Nanobody variants against a Synechococcus S1 motif domain-containing protein

Target, an S1 motif domain-containing protein from an unclassified Synechococcus: MARKNRRKIRGTDGDDELIGTKKKNKLYGYDGDDVIDGGAGGKNKAWGGNGADTFVTRDSKGYLKIMDFEVGRDLIEFCGCASTRIEMRGDNAWILKGSTVKAVVVGVDESDLTMDFANGIIF

Starting nanobody: EVQLVESGGRLVRTGGSLRLSCAASGLTFSMYYMSWFRQAPGKEREVVADISLIGYNTWHADFVKGRFTISRDNAKNTVYLQMNSLKPEDTAVYYCARRKSHDPGEYDHWGQGTQVTVSS

The site is an acidic stretch of strands and loops, where target D15, D16, E17, D33 and E77 lie among nonpolar V35, V56 and L75 and basic R58. The nanobody's CDR1 meets target D15 to E17, CDR2 lies by target R58 and E77 to C79, and CDR3 reaches target D33 and A52 to T54. Numbering is sequential along each chain, and residues not marked as the target's belong to the nanobody.

All structures and binding outcomes here are computed, not measured. Each candidate is built on the template, the best design so far.

Computed against the starting design, T28K+Y56E is strongly positive for binding. In CDR1, T28 has no lasting contact, whereas K28 forms a salt bridge with target D16 and a hydrogen bond to the target D15 backbone. In CDR2, E56 keeps the tyrosine's contacts with target R58, D59 and C79 but loses target F78. Both new charges plausibly complement their surroundings, though their contributions cannot be separated. This candidate becomes the template.

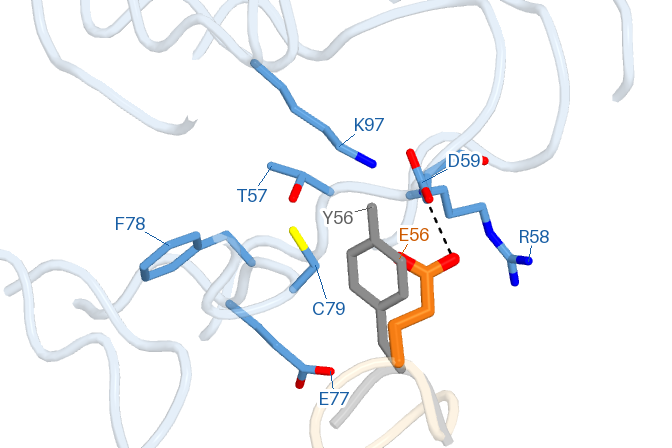
Y56E near target R58, D59, F78 and C79, with the old side chain gray, the new one orange and target residues blue. Only one of the repeated predictions is pictured each time, with dashes for its possible hydrogen bonds; some don't hold up in repeat predictions, and the text doesn't count them.

With I54P+S101D, the nanobody is predicted to be a much looser binder than the template. I54 in CDR2 rests against target V56 and R58, and S101 in CDR3 grazes target T54 and L75. The candidate cannot be placed reliably, so its contacts are unknown. Proline may disturb CDR2, or aspartate may be repelled by the acidic surface.

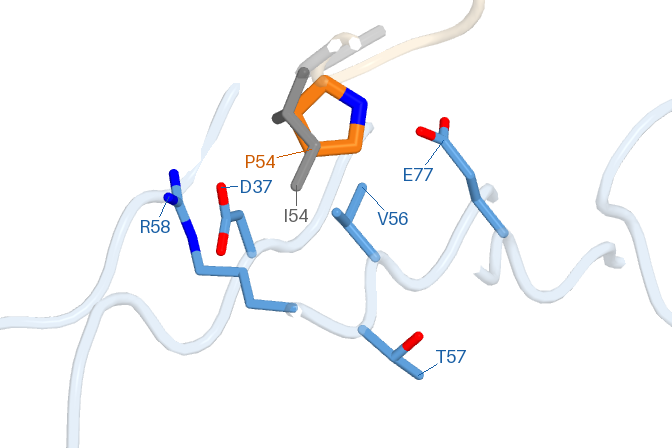
I54P laid onto the template's pose, near target V56 and R58.

Relative to the template, Y33F+S101T is predicted to strongly disfavor complex formation. Y33 in CDR1 only brushes target E77, N119 and I121, and S101 is similarly peripheral, yet the candidate has no dependable binding geometry. Such light contacts do not explain so large a loss from conservative replacements.

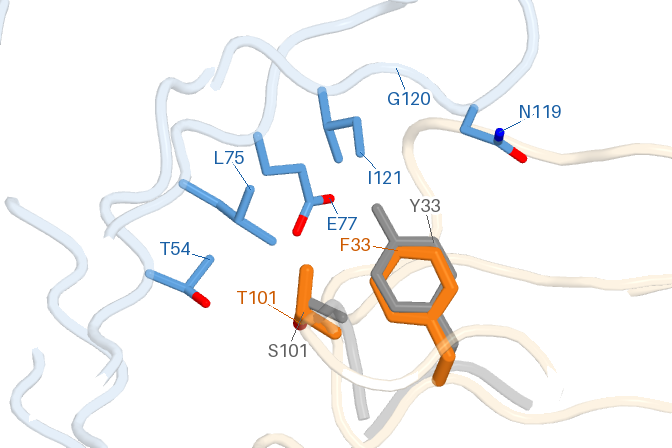
Y33F+S101T with target T54, L75, E77 and N119.

All told, the L53H+E56L candidate is expected to bind far more weakly. In the template's CDR2, L53 lies against target V35 and E77, and E56 beside target R58. No clear arrangement emerges for the candidate. A polar ring at a nonpolar contact could be responsible, as could removing an acid next to an arginine.

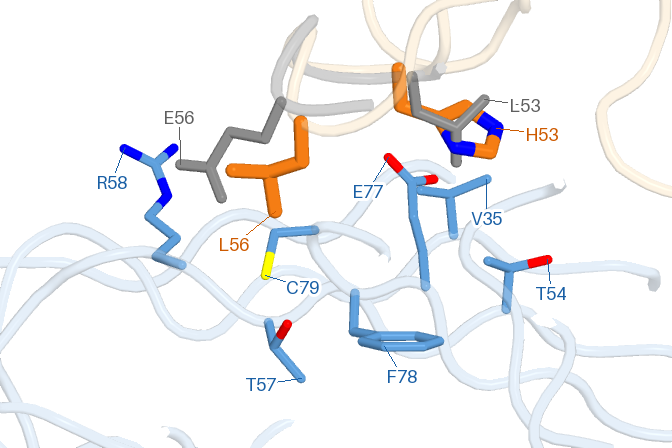
L53H+E56L with target V35, R58, E77 and C79.

Relative to the template, S101R makes the modelled interaction neither stronger nor weaker. Arginine reaches further than serine, hydrogen bonding to target T54 and the target A52 backbone. Meanwhile K100 loses its salt bridge to target D33, and H102 its hydrogen bond to the target R73 backbone. Gains and losses may cancel, and the template stays.

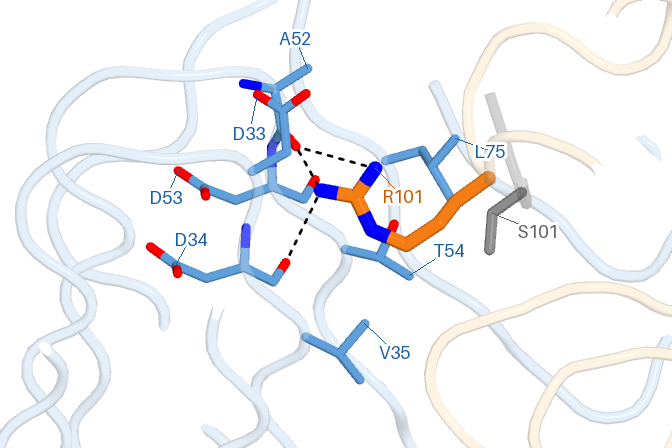
S101R with target A52, D53 and T54.

R99L+S101D computes as strongly negative for binding versus the template. R99 in CDR3 has no persistent target contact, S101 has little, and the candidate's placement is uncertain. Removing a positive charge while adding a negative one probably suits this acidic site poorly, though R99 might also support the loop's shape.

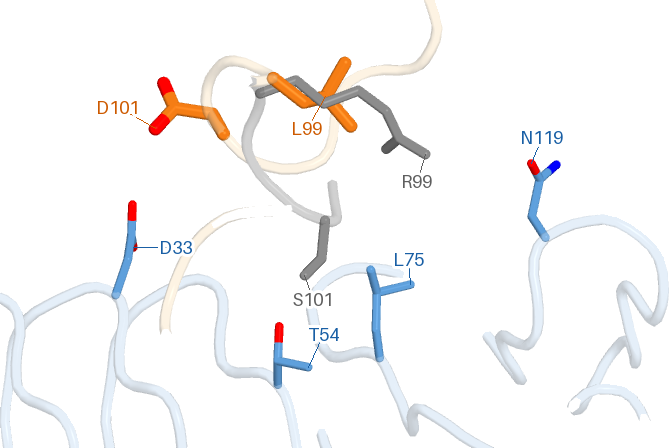
R99L+S101D laid onto the template's pose, near target D33, T54 and L75.

The next replacement is S30Y, and the result is a far looser predicted binder than the template. In CDR1, serine's hydrogen bond to target E17 gives way to a ring lying against target D16 and E17, while N57 loses contact with target G120. Aromatic bulk may be a poor match for carboxylates that favor water or polar partners.

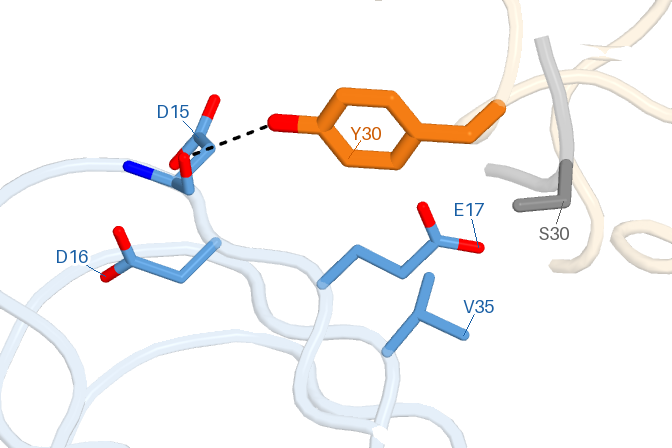
S30Y with target D16 and E17.

Compared with the template, E56Y+R99L seems in the calculation to greatly disfavor complex formation. It removes the glutamate beside target R58 and the CDR3 arginine, and yields no trustworthy bound structure. Both candidates containing R99L fare badly, but neither isolates it, and the return to Y56 may contribute here.

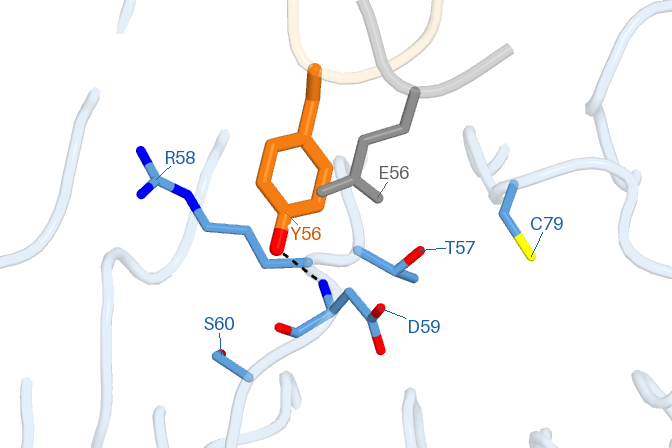
E56Y with target R58, D59 and C79.

Overall, the M31F candidate is predicted to bind more weakly than the template. Phenylalanine in CDR1 touches the same residues as methionine, target D15, D16, E17 and V35. Elsewhere, N57 gains a hydrogen bond to the target F117 backbone and K100 loses its salt bridge to target D33. A rigid ring may fit this patch less well than a flexible chain.

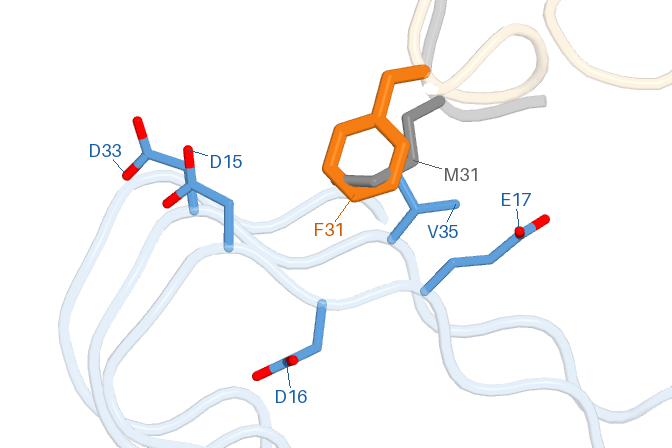
M31F with target D15, D16, E17 and V35.

K28T+H102A makes the computed interaction far weaker than the template's. It removes the lysine paired with target D16, along with a CDR3 histidine that nestles against target A52, D53 and L75 and hydrogen bonds to the backbones of target D53 and R73. The candidate has no well-defined position on the target, and either loss could account for that.

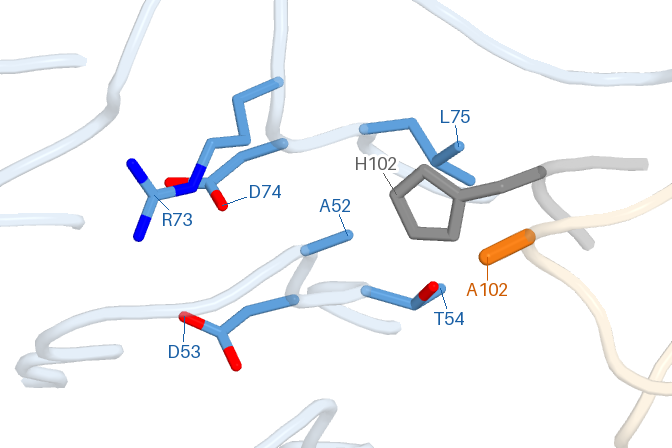
H102A with target A52, D53, R73 and L75.

Computed against the template, M31I is negative for binding. Isoleucine keeps contact with target E17 and V35 but no longer reaches target D15 and D16, and new hydrogen bonds from Y33 and S101 apparently do not compensate. Together with M31F, this suggests that the position prefers a long, unbranched side chain.

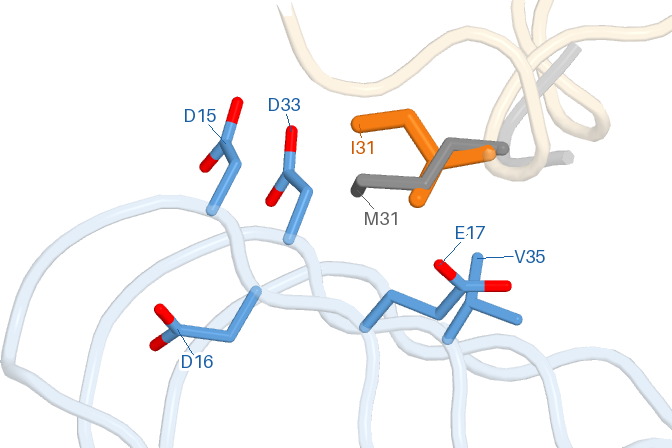
M31I with target D15, D16, E17 and V35.

With S101P, the nanobody is a tighter predicted binder than the template. Proline sits against target T54, which serine only skims, and both Y33 and the I54 backbone gain hydrogen bonds to target E77. The Y33 bond also appears in poorer candidates, so it is unlikely to be the whole explanation. Proline may steady CDR3 while sparing the neighboring contacts that arginine disrupts. S101P joins the template.

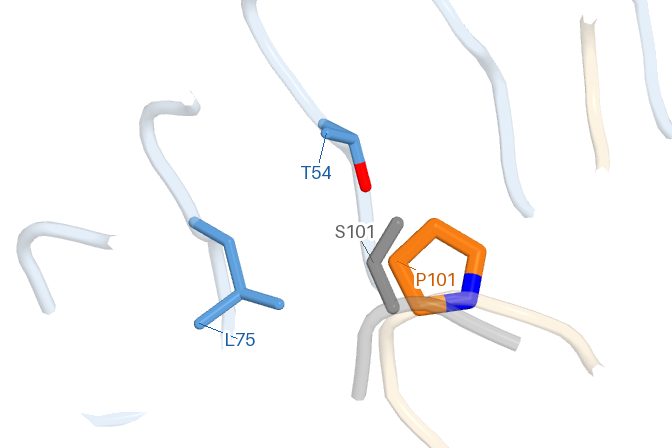
S101P with target T54 and L75.

Relative to this new template, H102Y is predicted to disfavor complex formation. Tyrosine still touches target A52 and L75 and adds a hydrogen bond to target D33, but gives up histidine's bonds to the backbones of target D53 and R73. The smaller ring, with its two nitrogens, probably matches those backbone groups better.

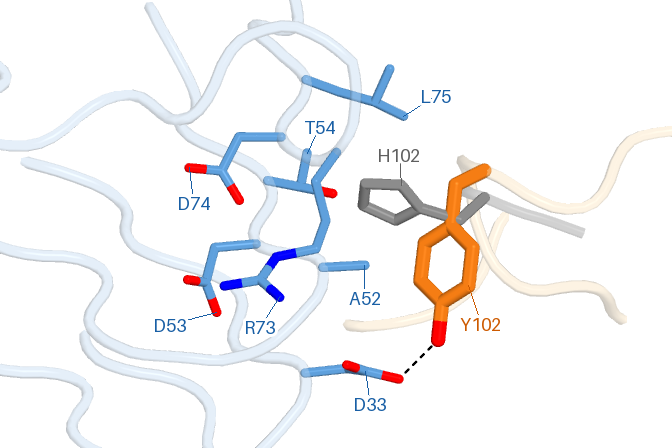
H102Y with target D33, A52, D53, R73 and L75.

All told, the S30G+Y33H candidate is expected to bind more strongly than the template. G30 gives up the hydrogen bond to target E17, while H33 keeps tyrosine's bond to target E77 and also lies against that residue. H102 gains a hydrogen bond to target T54, although the bond from I54 to target E77 and the salt bridge from K100 to target D33 are lost. Histidine may fit the glutamate better, or glycine may let CDR1 settle. Neither is tested alone, and both enter the template.

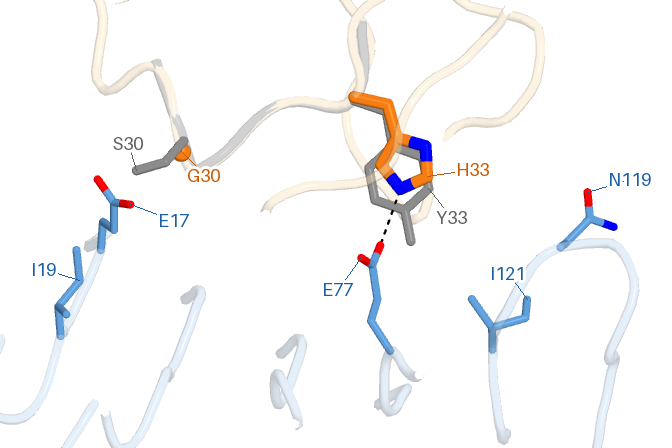
S30G+Y33H with target E17 and E77.

Relative to that template, P101M+H102E makes the modelled interaction much weaker. The proline against target T54 and the histidine bonded to target D53, T54 and R73 are both gone, and no reliable complex emerges. A more mobile loop, lost hydrogen bonds and charge repulsion are all plausible causes. The template is unchanged.

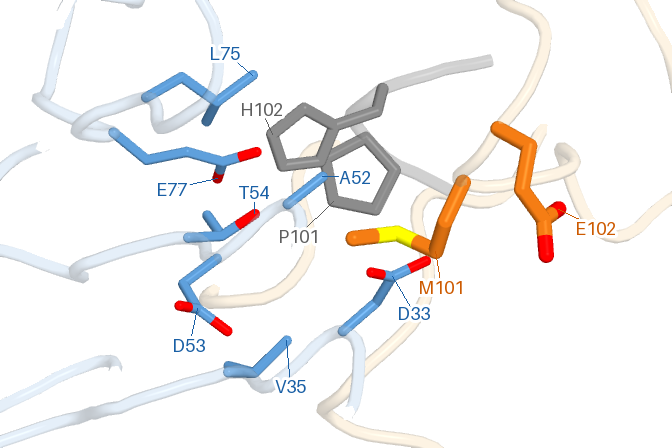
P101M+H102E laid onto the template's pose, near target D33, D53, T54 and L75.

The best design overall carries T28K+S30G+Y33H+Y56E+S101P. Its interface is modelled with confidence, and its predicted binding is far better than the starting design's.

Final sequence: EVQLVESGGRLVRTGGSLRLSCAASGLKFGMYHMSWFRQAPGKEREVVADISLIGENTWHADFVKGRFTISRDNAKNTVYLQMNSLKPEDTAVYYCARRKPHDPGEYDHWGQGTQVTVSS

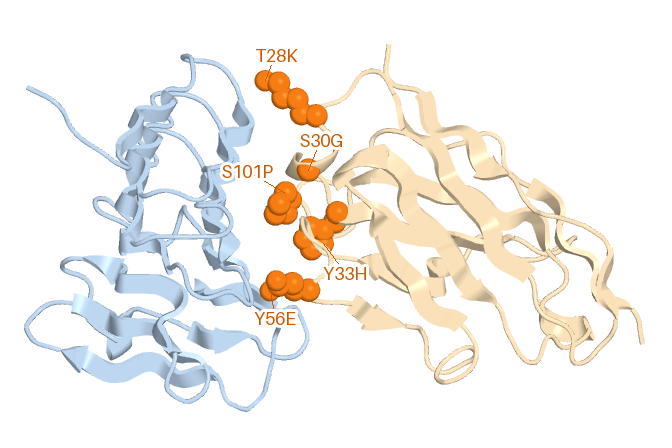
The whole final complex, with the target pale blue, the nanobody pale orange and side chains that differ from the start as orange spheres.

The predictions favor a binder that matches this target's charges locally: K28 and K100 by target D16 and D15, and E56 beside target R58. They favor flexible M31 across target D15 to E17 and V35, aliphatic L53 and I54 on target V35 and V56, and polar N57 at the target C79 backbone. In CDR3 they favor compact P101 on target T54, followed by H102 bonding to the target backbone. G30 and H33, the latter against target E77, are supported as a pair, as are K28 and E56.

Single replacements argue against tyrosine at 30 or 102 and against aromatic or branched side chains at 31, while arginine at 101 adds contacts without predicted benefit. With less certainty, since the evidence comes from paired replacements, the predictions also discourage acids at 101 or 102, the loss of R99, and histidine at 53 or proline at 54.